Engineer: The target is a DUF302 domain-containing protein from an unclassified Sulfurovum: MKQLIAIGIVLLVMLGCNNSRGNFIHTLDSNESVDKTVAKLEALIQQATLKHFYTFDYAQNAKDQNLTLRPSKLVVFGNPHMETKLIQCNESMGLDLPMRFLVYEDFNGDTKVSYTNPEYFSLKHNIKDANCLQIINKASIALDAIASQATQNN

The starting design is a 67-residue minibinder: DDNDFNDQALRGITDDKDNAIFVLFEEFMRQVDEAREANADDPEGFEEKLQELYAEHQAKKAAILAQ

How does it sit?

Analyst: Its opening loop lies against target Leu50, Met82 and Ala142. Its first helix covers target Leu123, Leu133 and Ile141, and its second meets target Phe24 and Glu119. All structures and outcomes here come from computational prediction, and none is measured.

Engineer: What does changing tyrosine 54 to isoleucine do, in the binder's second helix?

Analyst: Predicted binding is greatly reduced. Isoleucine still touches target Phe24 but cannot make tyrosine's hydrogen bonds to target His26 and Asn117, a likely cause. The start remains the working design.

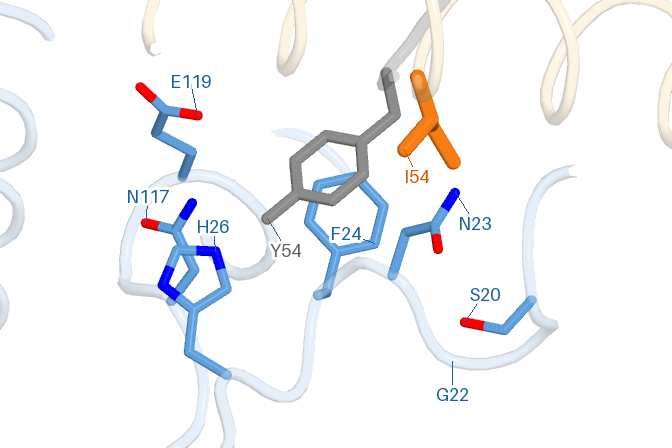
Tyrosine 54 (gray) to isoleucine (orange), with target residues including Phe24, His26 and Asn117 in blue. Throughout, dashed lines are the polar contacts of just the one model drawn; the text counts only contacts that most of the models share.

Engineer: And aspartate 7 to phenylalanine, in the loop?

Analyst: Predicted binding is unchanged, so aspartate stays. It has no steady partner, whereas the ring reaches target Leu50 and Ala142. Neighboring binder residues lose contacts, however, which may cancel the gain.

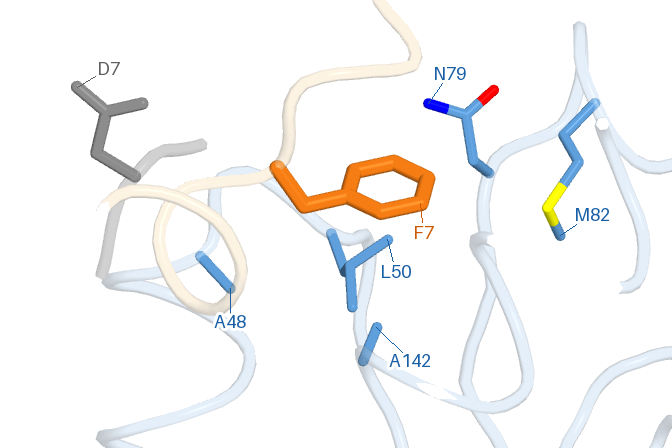
Aspartate 7 to phenylalanine, old binder overlaid on the new pose, near target Leu50 and Ala142.

Engineer: What about phenylalanine 5 to tyrosine, nearby?

Analyst: This candidate performs about equally in silico and is set aside. Either ring rests against target Leu50, Met82 and Met99. Tyrosine trades target Lys138 and Ala142 for Asn79 and Ile135, while binder Asp4 loses hydrogen bonds.

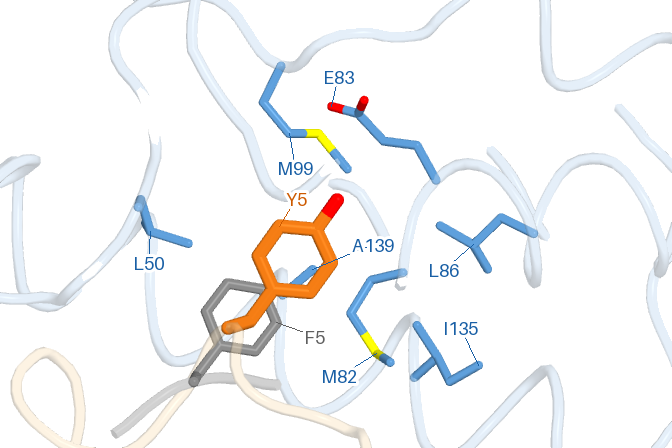
Phenylalanine 5 to tyrosine, among target Leu50, Met82 and Met99.

Engineer: Lysine 61 to histidine, in the second helix?

Analyst: It is far less likely to bind, by the model. Lysine forms salt bridges with target Glu119 and Asp144 and a hydrogen bond with Ser140. Shorter, mostly neutral histidine probably cannot replace these, though the candidate cannot be placed reliably.

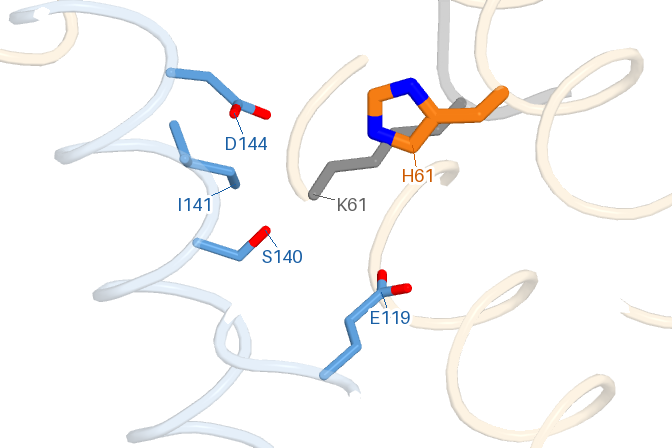
Lysine 61 to histidine, near target Glu119, Ser140 and Asp144.

Engineer: How does asparagine 3 to aspartate fare, in the loop?

Analyst: Predicted binding holds level, and asparagine stays. Its hydrogen bond to target Lys138 disappears with the change, suggesting that bond contributes little.

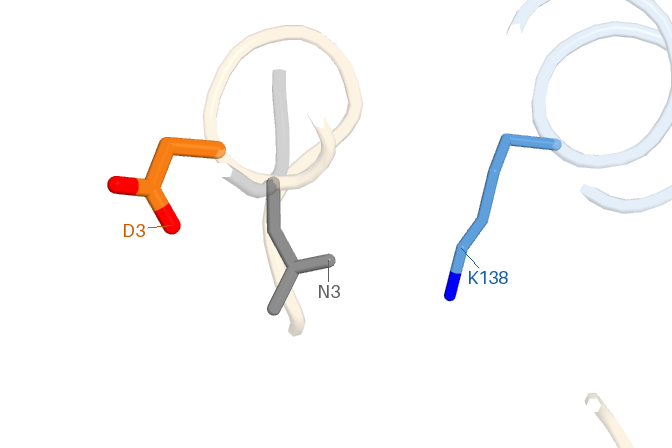
Asparagine 3 to aspartate, with target Lys138.

Engineer: And arginine 11 to alanine, further along the loop?

Analyst: Predicted binding is improved, and this becomes the working design. Arginine lies against target Ala145, which alanine only grazes, while binder Ile13 now reaches target Ile141. Removing a long, charged side chain may let the loop settle.

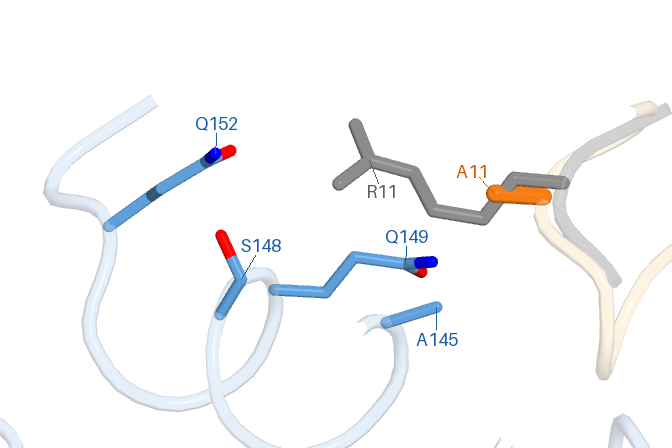
Arginine 11 to alanine, near target Ala145 and Gln149.

Engineer: Phenylalanine 22 to leucine, in the first helix?

Analyst: It underperforms the working design in silico. Both side chains touch target Leu133, Gln134 and Asn137, so the contacts alone do not explain the drop.

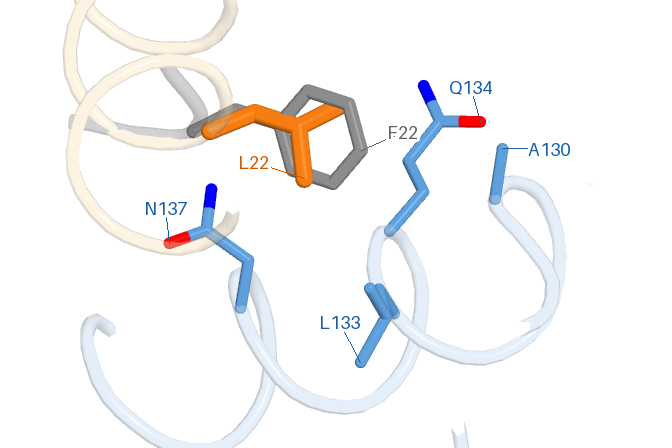
Phenylalanine 22 to leucine, beside target Leu133, Gln134 and Asn137.

Engineer: What about its neighbor, isoleucine 21 to glutamate?

Analyst: That candidate is predicted to bind more weakly. Contact with target Ile141 persists, but a charge probably suits that hydrophobic side chain poorly. Binder Asp4 and Phe5 also lose contacts.

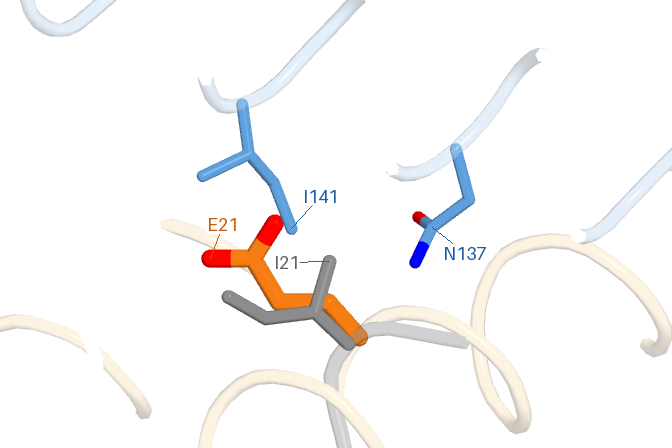
Isoleucine 21 to glutamate, near target Asn137 and Ile141.

Engineer: Phenylalanine 28 to leucine, on the same helix?

Analyst: Predicted binding is reduced. The ring spans target Phe24 and Leu123, while leucine holds neither steadily. Being hydrophobic seems insufficient without the reach.

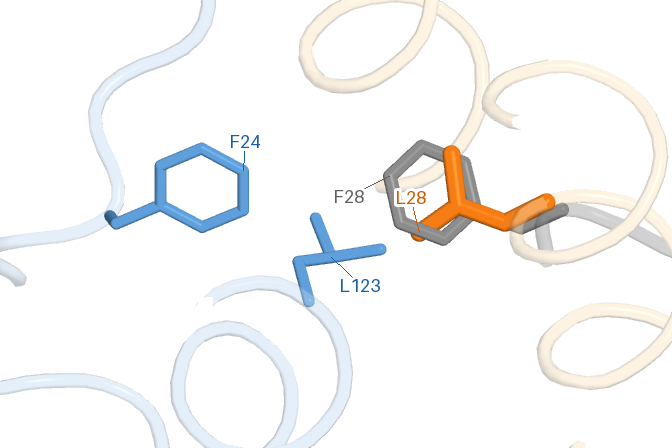
Phenylalanine 28 to leucine, with target Phe24 and Leu123.

Engineer: And aspartate 33 to glutamine, toward that helix's end?

Analyst: Predicted binding is essentially unchanged, so aspartate stays. Neutral glutamine gives up the salt bridge to target Lys128, which appears dispensable.

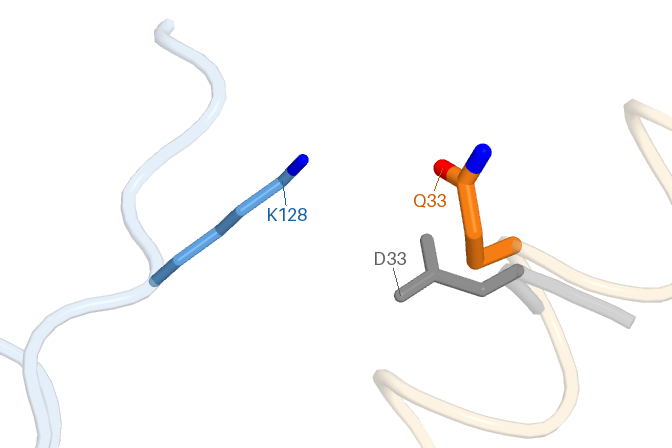
Aspartate 33 to glutamine, with target Lys128.

Engineer: What happens with phenylalanine 22 to glycine?

Analyst: Predicted binding falls sharply. Glycine leaves target Leu133 and Gln134 and only brushes Asn137, while binder Leu10, Ile13 and Phe25 each lose a contact. Bulk here may support the surrounding interface, and glycine may also loosen the helix.

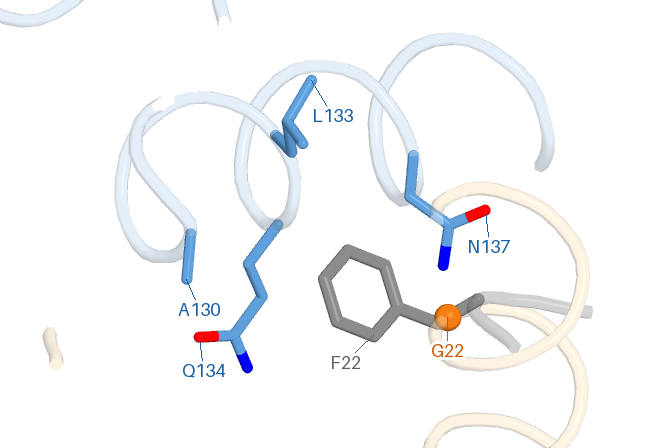
Phenylalanine 22 to glycine, near target Leu133, Gln134 and Asn137.

Engineer: Phenylalanine 28 to arginine?

Analyst: By the model, it is much less likely to bind. No dependable arrangement emerges, so the reason is inferred: a charged group probably cannot replace the ring against hydrophobic target Phe24 and Leu123.

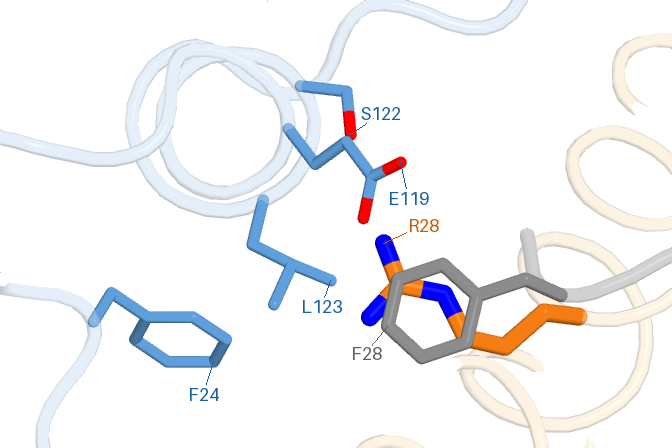
Phenylalanine 28 to arginine, near target Phe24 and Leu123.

Engineer: How about tyrosine 54 to isoleucine, now that the binder carries Ala11?

Analyst: It again underperforms in silico. Isoleucine touches target Gly22, Asn23 and Phe24, but that apparently does not make up for the lost hydrogen bonds to target His26 and Asn117.

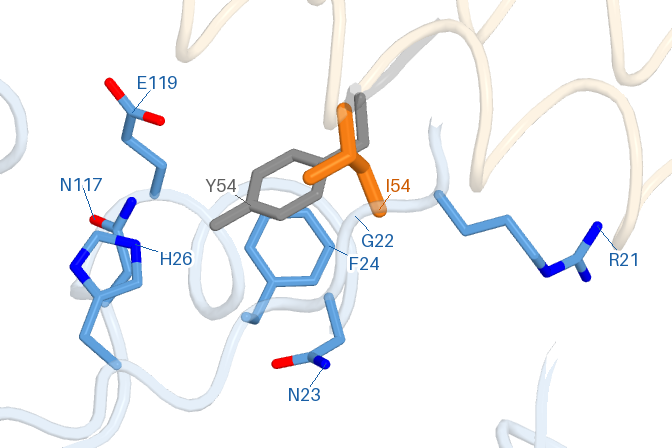
Tyrosine 54 to isoleucine, with target Gly22, Asn23, Phe24, His26 and Asn117.

Engineer: Aspartate 18 to isoleucine, early in the first helix?

Analyst: This candidate is predicted to bind more tightly and becomes the working design. A salt bridge to target Lys138 gives way to packing against Lys138 and Ile141, with a backbone hydrogen bond to target Asn137. Lysine's long carbon stem can serve as hydrophobic surface, which may explain the preference.

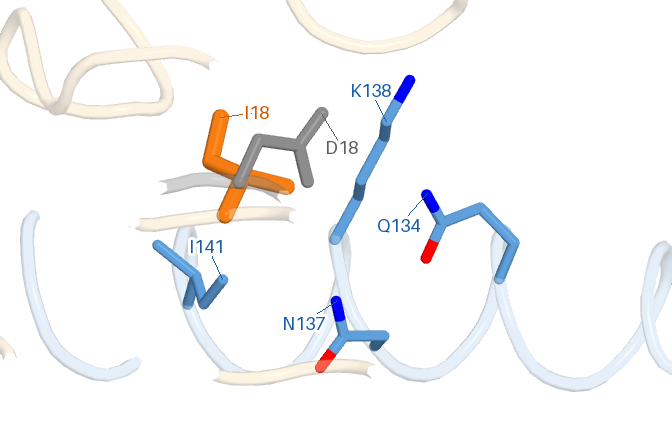
Aspartate 18 to isoleucine, beside target Asn137, Lys138 and Ile141.

Engineer: Leucine 65 to tyrosine, near the binder's end?

Analyst: The two are about level in silico, so leucine stays. Leucine has no lasting target contact, while tyrosine hydrogen bonds to target Asp144. Competition from water may leave that bond worth little.

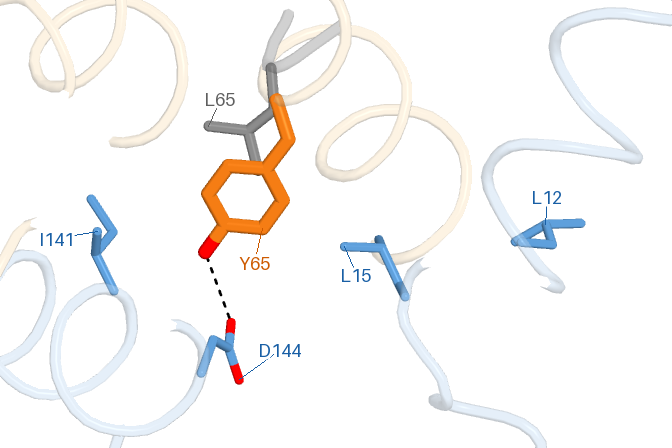
Leucine 65 to tyrosine, near target Ile141 and Asp144.

Engineer: And aspartate 33 to methionine?

Analyst: Predicted binding hardly moves, and the change is left out. The salt bridge to target Lys128 becomes a glancing touch, again suggesting that this charge pair is optional.

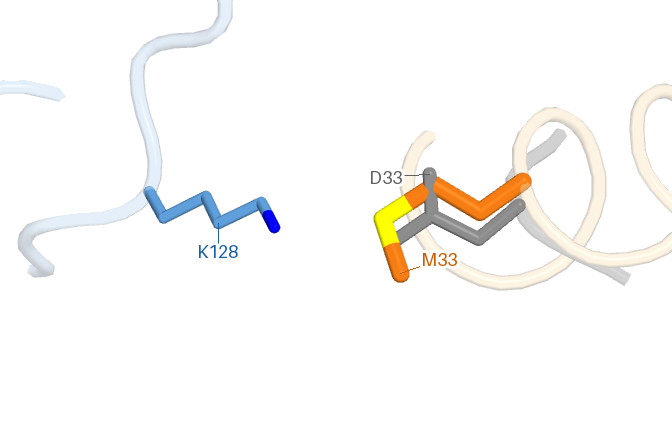
Aspartate 33 to methionine, with target Lys128.

Engineer: What about phenylalanine 22 to methionine?

Analyst: It is about as likely to bind, by the model, and phenylalanine stays. Both meet target Ala130, Leu133, Gln134 and Asn137. Long, flexible methionine may fill this space in a way that leucine and glycine cannot.

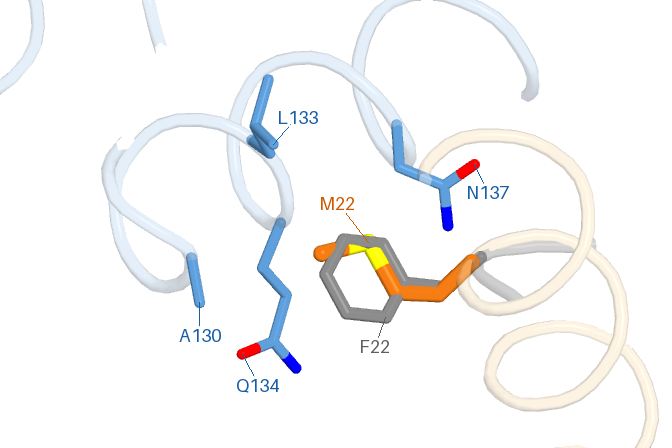
Phenylalanine 22 to methionine, among target Ala130, Leu133, Gln134 and Asn137.

Engineer: Aspartate 4 to phenylalanine, back in the loop?

Analyst: It outperforms the working design in silico and replaces it. Aspartate's polar links to target Asn79, His81 and Lys85 give way to a ring against target His81, Met82 and Ile135, and binder Asp2 now meets that lysine. Covering this largely nonpolar patch plausibly outweighs the lost bonds.

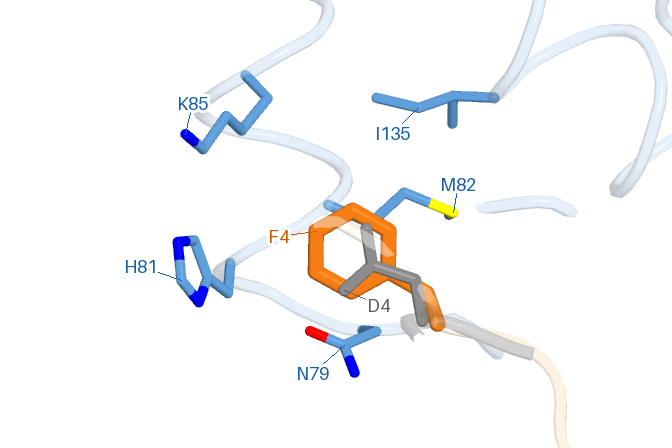
Aspartate 4 to phenylalanine, near target His81, Met82, Lys85 and Ile135.

Engineer: And aspartate 7 to phenylalanine on this working design?

Analyst: Predicted binding is again unchanged, so aspartate stays. Where aspartate has no stable contact, the ring now meets target Lys138, Ile141 and Ala142. Binder Asn6, Ala9 and Leu10 shift or lose contacts, so the loop may simply be exchanging one fit for another.

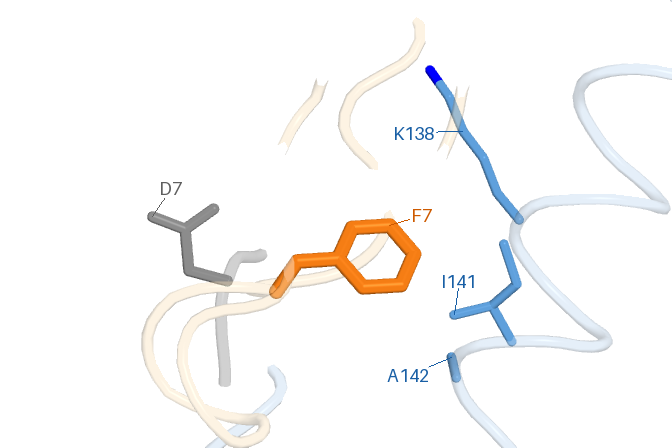
Aspartate 7 to phenylalanine, beside target Lys138, Ile141 and Ala142.

Engineer: Which design comes out best overall?

Analyst: The one combining arginine 11 to alanine, aspartate 18 to isoleucine and aspartate 4 to phenylalanine. Its interface is confidently modelled, and predicted binding is greatly improved over the start. Its sequence is: DDNFFNDQALAGITDDKINAIFVLFEEFMRQVDEAREANADDPEGFEEKLQELYAEHQAKKAAILAQ

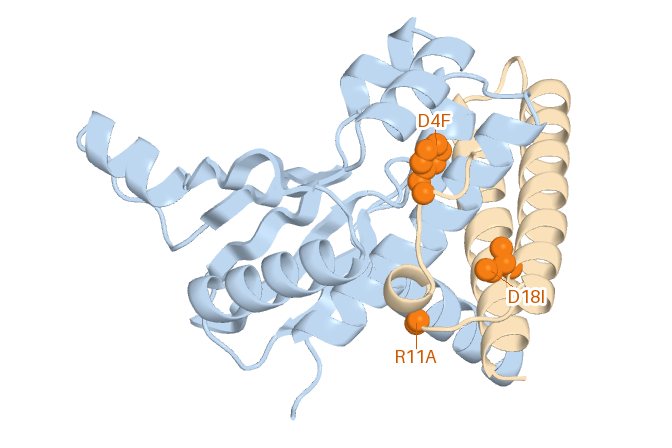
The final complex, with the target pale blue, the binder pale orange and side chains that differ from the start as orange spheres.

Engineer: So what does this target want from a binder?

Analyst: The predictions favor hydrophobic side chains along the binder's loop and first helix: Phe4 and an aromatic ring at position 5 around target Met82, Ile18 and Ile21 against target Ile141, and Phe28 against target Leu123. Binder position 22 suits phenylalanine or methionine, and position 11 does better with alanine than arginine.

On the second helix, they favor specific polar partners: binder Tyr54 for target His26 and Asn117, and binder Lys61 for target Glu119 and Ser140.

In the binder, they argue against glutamate at 21, leucine or glycine at 22, leucine or arginine at 28, isoleucine at 54 and histidine at 61. Extra contacts from positions 7 and 65 bring no clear predicted gain, and the salt bridge from position 33 appears optional.